# A nanobody against a YgiT-type zinc finger protein

The target was a YgiT-type zinc finger protein from Sporolactobacillus, possibly a single domain of it.

Target sequence: MLLVKQQKVQRHESTCICGEHAEFRYGTRDFFIGTRKITVQNIPHFYCSRCNKAYYDSNLPVDKLLRYAYLNNMDEIDWNNKERYI

Starting nanobody: EVQLVESGGGLVQPGGSLRLSCAASDYLGSIFFMGWYRQAPGKGREFVAAIFLFGETNYADSVKGRFTISRDNSKNTVYLQMNSLRAEDTAVYYCAATTLSNLDYYYWGQGTQVTVSS

The two are predicted to dock like this:
Amino acid sequence: MLLVKQQKVQRHESTCICGEHAEFRYGTRDFFIGTRKITVQNIPHFYCSRCNKAYYDSNLPVDKLLRYAYLNNMDEIDWNNKERYI
Amino acid sequence: EVQLVESGGGLVQPGGSLRLSCAASDYLGSIFFMGWYRQAPGKGREFVAAIFLFGETNYADSVKGRFTISRDNSKNTVYLQMNSLRAEDTAVYYCAATTLSNLDYYYWGQGTQVTVSS
Repeated sequence: MLLVKQQKVQRHESTCICGEHAEFRYGTRDFFIGTRKITVQNIPHFYCSRCNKAYYDSNLPVDKLLRYAYLNNMDEIDWNNKERYI
Repeated sequence: EVQLVESGGGLVQPGGSLRLSCAASDYLGSIFFMGWYRQAPGKGREFVAAIFLFGETNYADSVKGRFTISRDNSKNTVYLQMNSLRAEDTAVYYCAATTLSNLDYYYWGQGTQVTVSS
């Protein structure tokens, strides 16, 4: 809880808020939005196994793909096919 | 780190109205999804209503037509207008949000009590 201000200035997606390295990977993540579960396959993310948290590169359109799936009532969507949708 | 502060809870008679507010502050990224969950005594936390960054809204079936979520022009504050309140709406209402950098992680407020009782 201490030094939150320092974390917001210096933290990169590959560094979890707990201080551990978050390992980059491609994999499947479930997003629970309201009453819906949307599964995104093959999504690039940084994962911290200590905290079970995922972080996403803000330069990649992860949010746009997830929003597309939500608005089009898709329960699953594949990152490898993103050019078809966004 | 996102900080969420709820307000507007209270005691109200059945059929009455309340308006909840949730302000987001001290965060590094844009809010992607922001809304309300509630938890009645002895029960799990359930979804109530939310609004996406781009304005699309979503409601639980149990509150459709009675509750309305909205956002002010600054987009850092969301409101929940609760009309036609019933005893079963009694719960602690929690503001929740996800950010663009942390899309599948929920930040939670402290909660505000809503009690609907005669």

Numbering runs sequentially along each chain and follows no antibody scheme. All structures and effects were computed, and none was measured by experiment.

The nanobody sat across the target's strand from R29 to I33, the following G34–T35 loop, and a helical face from V62 to L71. CDR1 and CDR2 lay against the helix and target I33, while CDR3 reached the strand and target K53 and Y56. Each candidate was made from, and compared with, the best design so far, called the reference.

## CDR1 and CDR3 between helix and strand

The first candidate changed L to F at position 28 and F to M at position 32. Binder L28 had no steady contact, while F32 rested on target D63 and L66. With these mutations, binding would probably be compromised. No reliable pose emerged, perhaps because flexible methionine replaced a flat ring poorly.

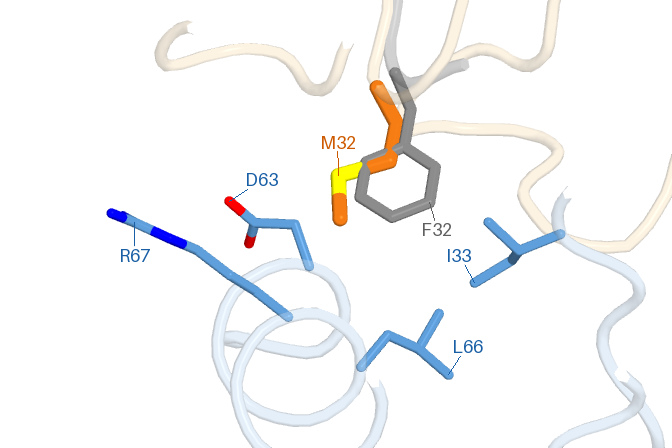
F to M at position 32 near target D63, L66 and R67, with the old side chain gray, the new one orange and target residues blue. These views use one predicted model apiece and draw its polar contacts as dashes; some don't hold up in repeat predictions, and the text doesn't count them.

Next came L to I at position 28, L to Y at 100 and L to I at 103. Binder L28 lacked steady contacts, L100 touched target D63, and L103 nestled among target F31, Y56, V62 and D63. For this variant, the interface was predicted to bind worse. Its placement was uncertain; isoleucine's earlier branching may have fitted the site at 103 badly.

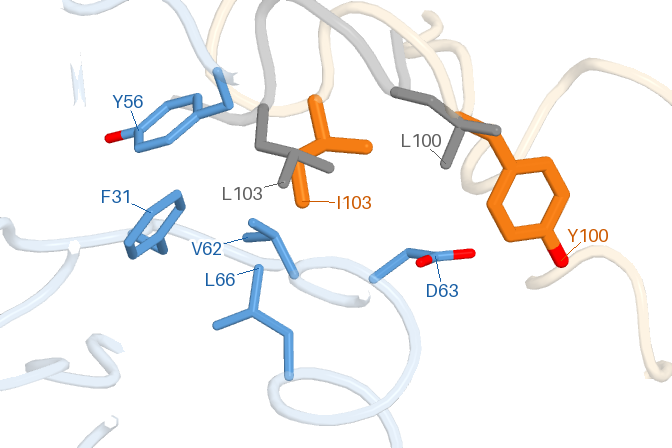
L to I at position 103 and L to Y at 100, near target F31, V62 and D63.

Consider T to S at position 99 with D to E at 104. Binder T99 made no lasting contact; D104 formed a salt bridge with target R29, lay against F31 and hydrogen-bonded to Y56. The pair helped predicted binding greatly, and this became the reference. E104 kept the same partners and S99 gained none, but the pose shifted: binder F32 traded target L66 for I33 and R67, and framework F47 left the loop. Glutamate's extra reach may have allowed this reseating, though neither mutation was tested alone.

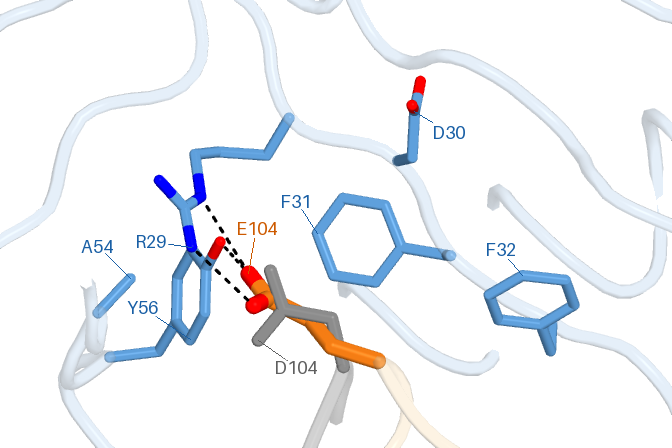
D to E at position 104, beside target R29, F31 and Y56.

## The loop and the far end of the helix

One candidate combined E to F at position 56 with A to Y at 96. Binder E56 lay on target L71, and A96 grazed T35. The modelled grip was far looser than before. F56 still met target L71, and Y96 only brushed G34 and T35. These contacts did not explain the loss, although removing an acid near target R67 may have mattered.

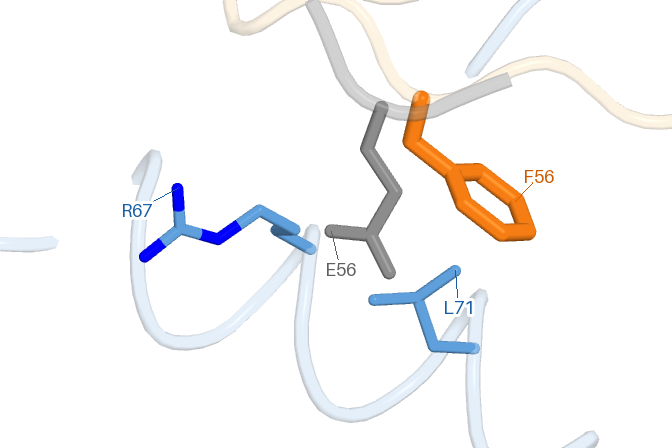
E to F at position 56, near target R67 and L71.

CDR3 then received L to Y at position 103, Y to F at 105 and Y to K at 106. Binder L103 contacted target F31, V62, D63 and L66 and bonded to the F32 backbone; Y105 skimmed target F32, and Y106 covered F32, G34 and T35. Predicted affinity fell sharply. Y103 kept the packing but lost the backbone bond, F105 had no steady partner, and K106 retained only target F32. Binder T98 also lost its bond to target G34, suggesting a loosened hold along the strand and loop.

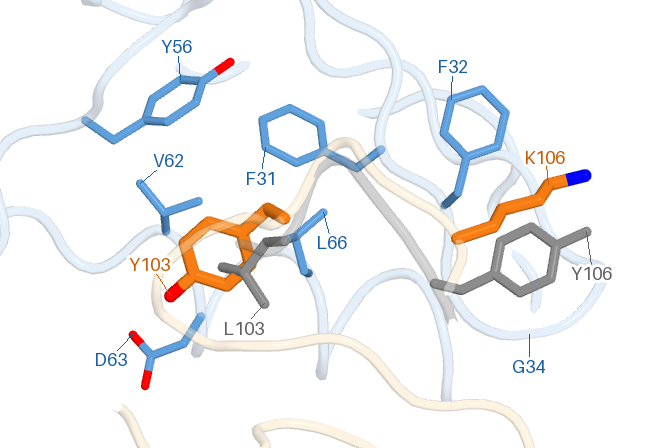
L to Y at position 103 and Y to K at 106, with target F31, F32, G34 and L66.

Another candidate carried F to V at position 33 and Y to H at 106. Binder F33 lay against target I33, G34 and Y70, and Y106 against the strand's end and loop. Binding would probably be severely compromised by this pair. No dependable pose was found, possibly because valine could not span the gap between strand and helix.

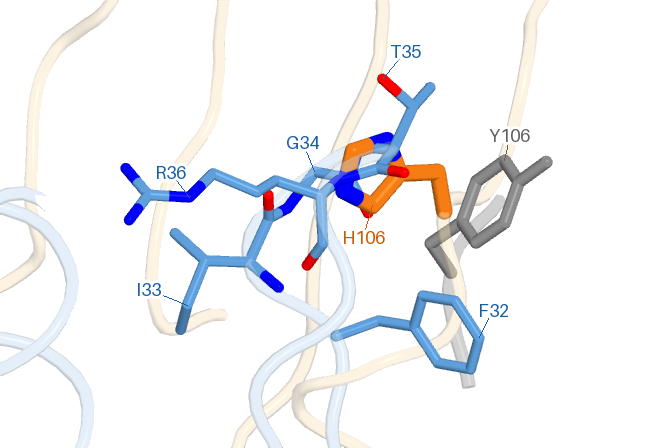
Y to H at position 106, overlaid on the reference pose near target F32, G34 and T35.

## Packing around target I33 and Y70

The following mutations were F to L at position 52, T to V at 98 and Y to T at 105. Binder F52 touched target I33, R67, Y70 and L71; T98 bonded to the target backbone at F32 and G34; Y105 barely reached the strand. This interface was computed to bind worse. In a shifted pose, L52 kept only target Y70, and V98 and T105 had no steady contacts. Reduced helix coverage and lost hydrogen bonds were both plausible causes.

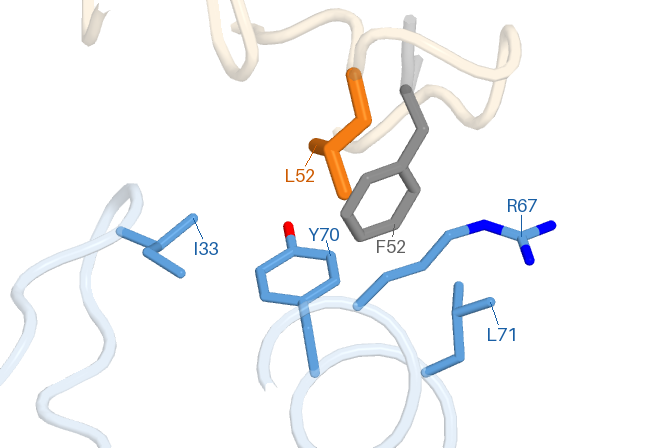
F to L at position 52, among target I33, R67, Y70 and L71.

Take next F to I at position 33, A to I at 96 and L to G at 103. Binder F33 bridged target I33 and Y70, A96 grazed T35, and L103 sat between F31 and the helix. Together they hurt predicted binding badly, leaving no trustworthy pose. Glycine has no side chain, so it probably left a hydrophobic site empty just as the ring at 33 was lost.

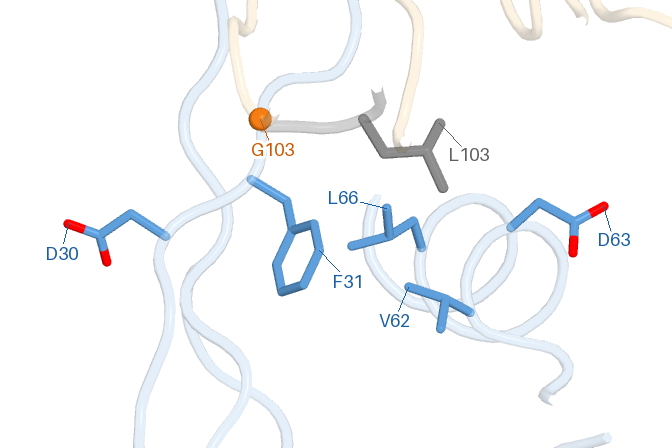
L to G at position 103, overlaid on the reference pose near target F31, V62 and L66.

A further candidate had A to F at position 50, F to V at 54 and L to F at 100. Binder A50 and F54 lightly touched target Y70 and R67, respectively, and L100 met D63. Its predicted grip was much looser. V54 packed against target R67 and F100 against D63, while F50 reached I33, G34 and Y70. The pose moved and binder F33 lost target G34 and Y70, so the added ring seemed to compete with an existing one.

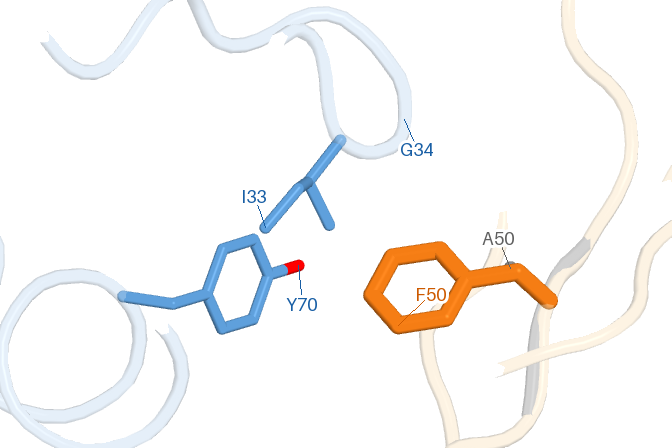
A to F at position 50 near target I33, G34 and Y70, with the old binder overlaid on the new pose.

The binder was then modified by F to I at position 33 and E to N at 56, which had touched the target's I33–Y70 patch and L71, respectively. Its computed affinity dropped steeply, and it could not be placed with confidence. Isoleucine is hydrophobic too, so the patch may have required a ring's shape, although the lost charge could also have contributed.

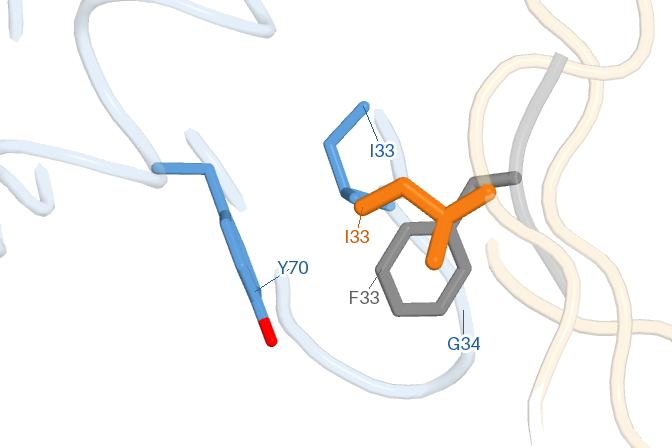
F to I at position 33, overlaid on the reference pose near target I33, G34 and Y70.

## CDR3 along the strand edge

The next pair was N to D at position 102 and Y to T at 106. Binder N102 had no steady partner, and Y106 lay over target F32, G34 and T35. With these, binding would probably be improved, and the candidate became the reference. D102 formed a salt bridge with target K53, T106 hydrogen-bonded to the backbone at F32 and G34, and binder E104 gained a backbone bond to target F32. Threonine favors extended chains and may have helped CDR3 pair with the strand, with these gains outweighing lost contacts such as binder N58's bond to target Y70.

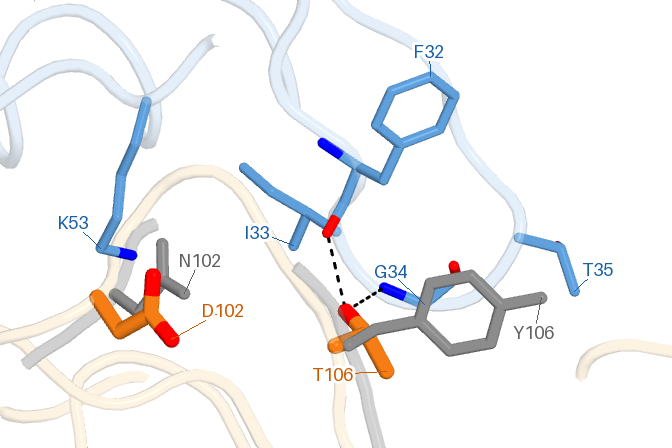
Y to T at position 106 and N to D at 102, with target F32, G34 and K53.

Then came E to D at position 104 and T to V at 106. Binder E104 held target R29, F31, F32 and Y56, and T106 bonded to the target backbone. The interface was predicted to bind far worse. D104 merely brushed target D30 and F32, while V106 packed on F32 through G34 without hydrogen bonds. Aspartate had reached target R29 in the starting design, so its shortness probably mattered only in the new arrangement, or alongside the loss of threonine's hydroxyl.

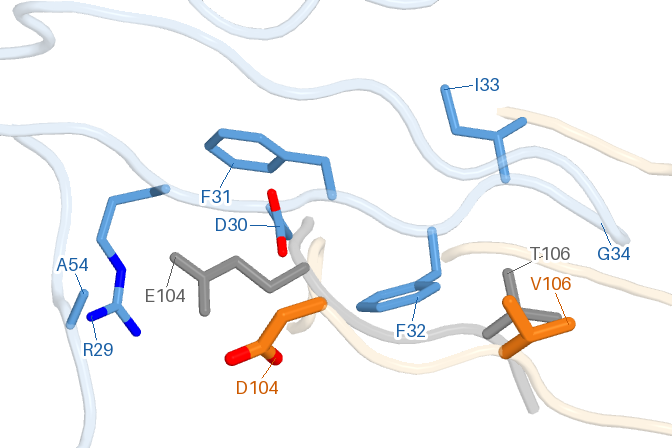
E to D at position 104 and T to V at 106, beside target R29 through G34.

## Aromatic side chains on the central face

Consider now F to W at position 52 and Y to F at 105. Binder F52 rested on target R67, Y70 and L71, while Y105 grazed F32 and N52. Predicted binding scarcely changed, and the reference stayed. W52 kept the same partners and F105 remained marginal, suggesting room for a larger ring at 52 but little reward.

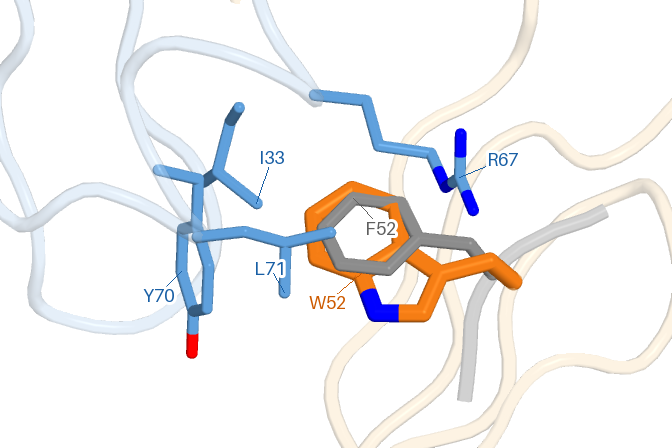
F to W at position 52, against target R67, Y70 and L71.

Another candidate introduced F to W at position 33 and T to Y at 98. Binder F33 contacted target I33, G34 and Y70, and T98 skimmed the strand's end. The modelled grip was far looser than before. The pose shifted, neither new ring found a steady contact, and binder L103 lost target L66. The added bulk probably did not fit.

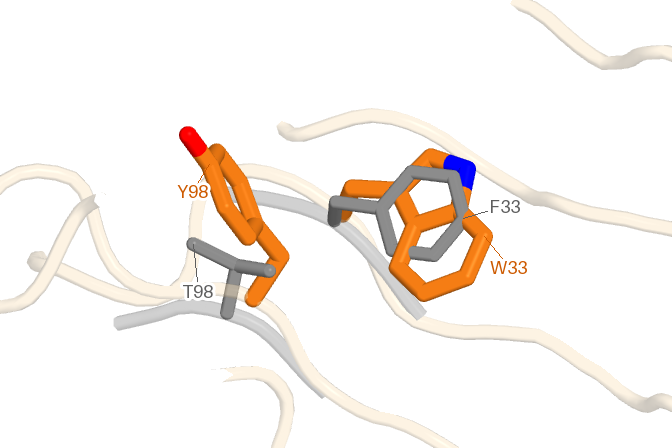
F to W at position 33 and T to Y at 98, with the old binder overlaid on the new pose and no target residue close enough to draw.

The next changes were F to H at position 32 and E to H at 104. Binder F32 lay on target D63, L66 and R67, and E104 paired with R29 and the strand. Predicted affinity fell greatly. H32 retained only target D63. H104 still touched target R29, F31 and Y56 and gained a bond to the D30 backbone, but lost the salt bridge and the F32 backbone bond. Mostly neutral and fairly polar, histidine apparently replaced neither acid nor hydrophobic ring well.

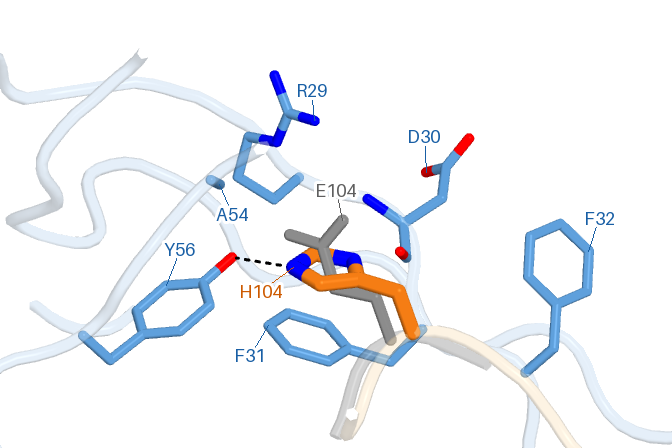
E to H at position 104, near target R29, D30, F31 and Y56.

## The polar rim and its neighbors

One candidate joined F to D at position 54, N to E at 58 and T to V at 98. Each old residue made only glancing contact: F54 with target R67, N58 with Y70 and L71, and T98 with F32 through G34. Binding would probably be improved by this set, which became the reference. D54 formed a salt bridge with target R67, E58 hydrogen-bonded to Y70, and V98 packed against I33. The acids plausibly suited their partners better. Valine at 98 had earlier accompanied a loss, when T98 still made backbone bonds, so its value may have depended on context.

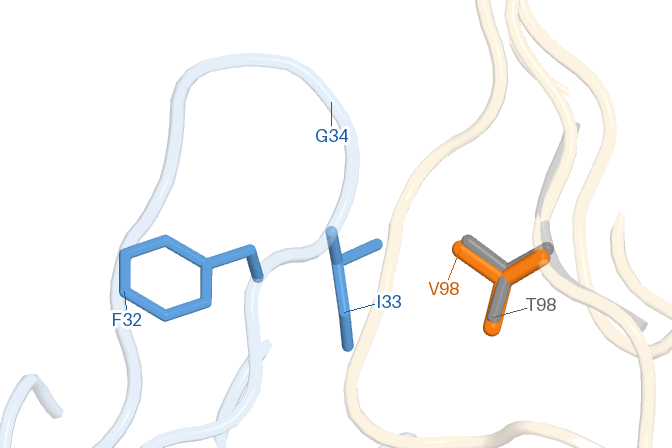
T to V at position 98, beside target F32, I33 and G34.

Next were F to Y at position 32, E to M at 58 and L to S at 100. Binder F32 touched target D63, L66 and R67, E58 bonded to Y70, and L100 met D63. This interface was predicted to bind far worse and had no reliable pose. Tyrosine's hydroxyl may have crowded the helix, while methionine lacked the carboxylate and serine offered less packing.

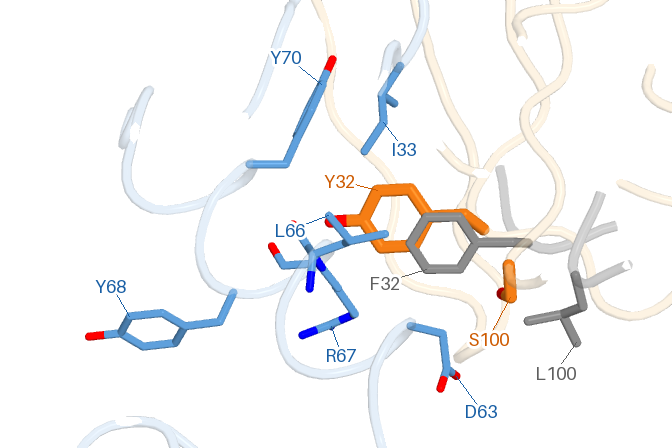
F to Y at position 32 and L to S at 100, overlaid on the reference pose near target D63, L66 and R67.

Take F to V at position 33 with D to A at 102. Binder F33 packed against target I33 and Y70, and D102 paired with K53. These mutations hurt predicted binding severely, and no convincing pose remained. Losing central packing and a salt bridge together was the likely reason.

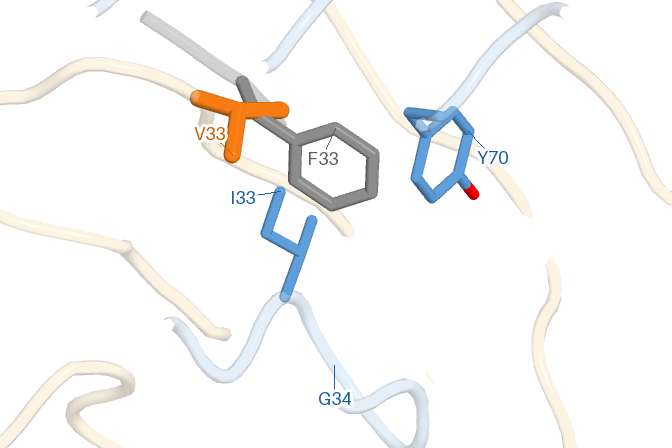
F to V at position 33, near target I33, G34 and Y70.

## The assembled interface

The best design carried D54, E58, V98, S99, D102, E104 and T106. It had a confidently modelled interface and was predicted to bind far better than the start.

Final nanobody: EVQLVESGGGLVQPGGSLRLSCAASDYLGSIFFMGWYRQAPGKGREFVAAIFLDGETEYADSVKGRFTISRDNSKNTVYLQMNSLRAEDTAVYYCAAVSLSDLEYTYWGQGTQVTVSS

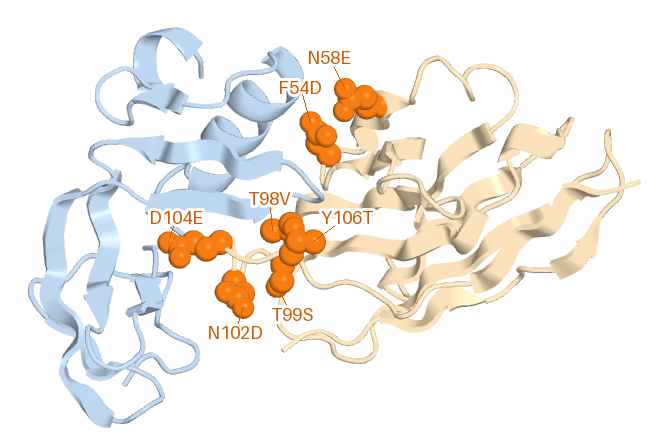
The final complex, with the target pale blue, the binder pale orange and side chains that differ from the start as orange spheres.

Since mutations always came in groups, each positional preference is an inference. The predictions favored a hydrophobic center: binder F32 on the target helix, F33 across target I33 and Y70, an aromatic at 52 over R67, Y70 and L71, and L103 among F31, V62 and L66. Binder V98 and L100 added packing, and framework Y37 and W108 covered the target's loop.

Around that center, they favored acids facing the target's basic residues: binder E104 for R29, D102 for K53, and D54 and E56 for R67. Binder E58 supplied a hydrogen bond to target Y70, while E104 and T106 engaged the target's backbone at the strand edge.

The predictions argued against replacing binder F32, F33 or L103, even with similar residues, against added bulk at 50, 96 or 98, and against giving up the rim's charges or CDR3's hydrogen bonds to the strand.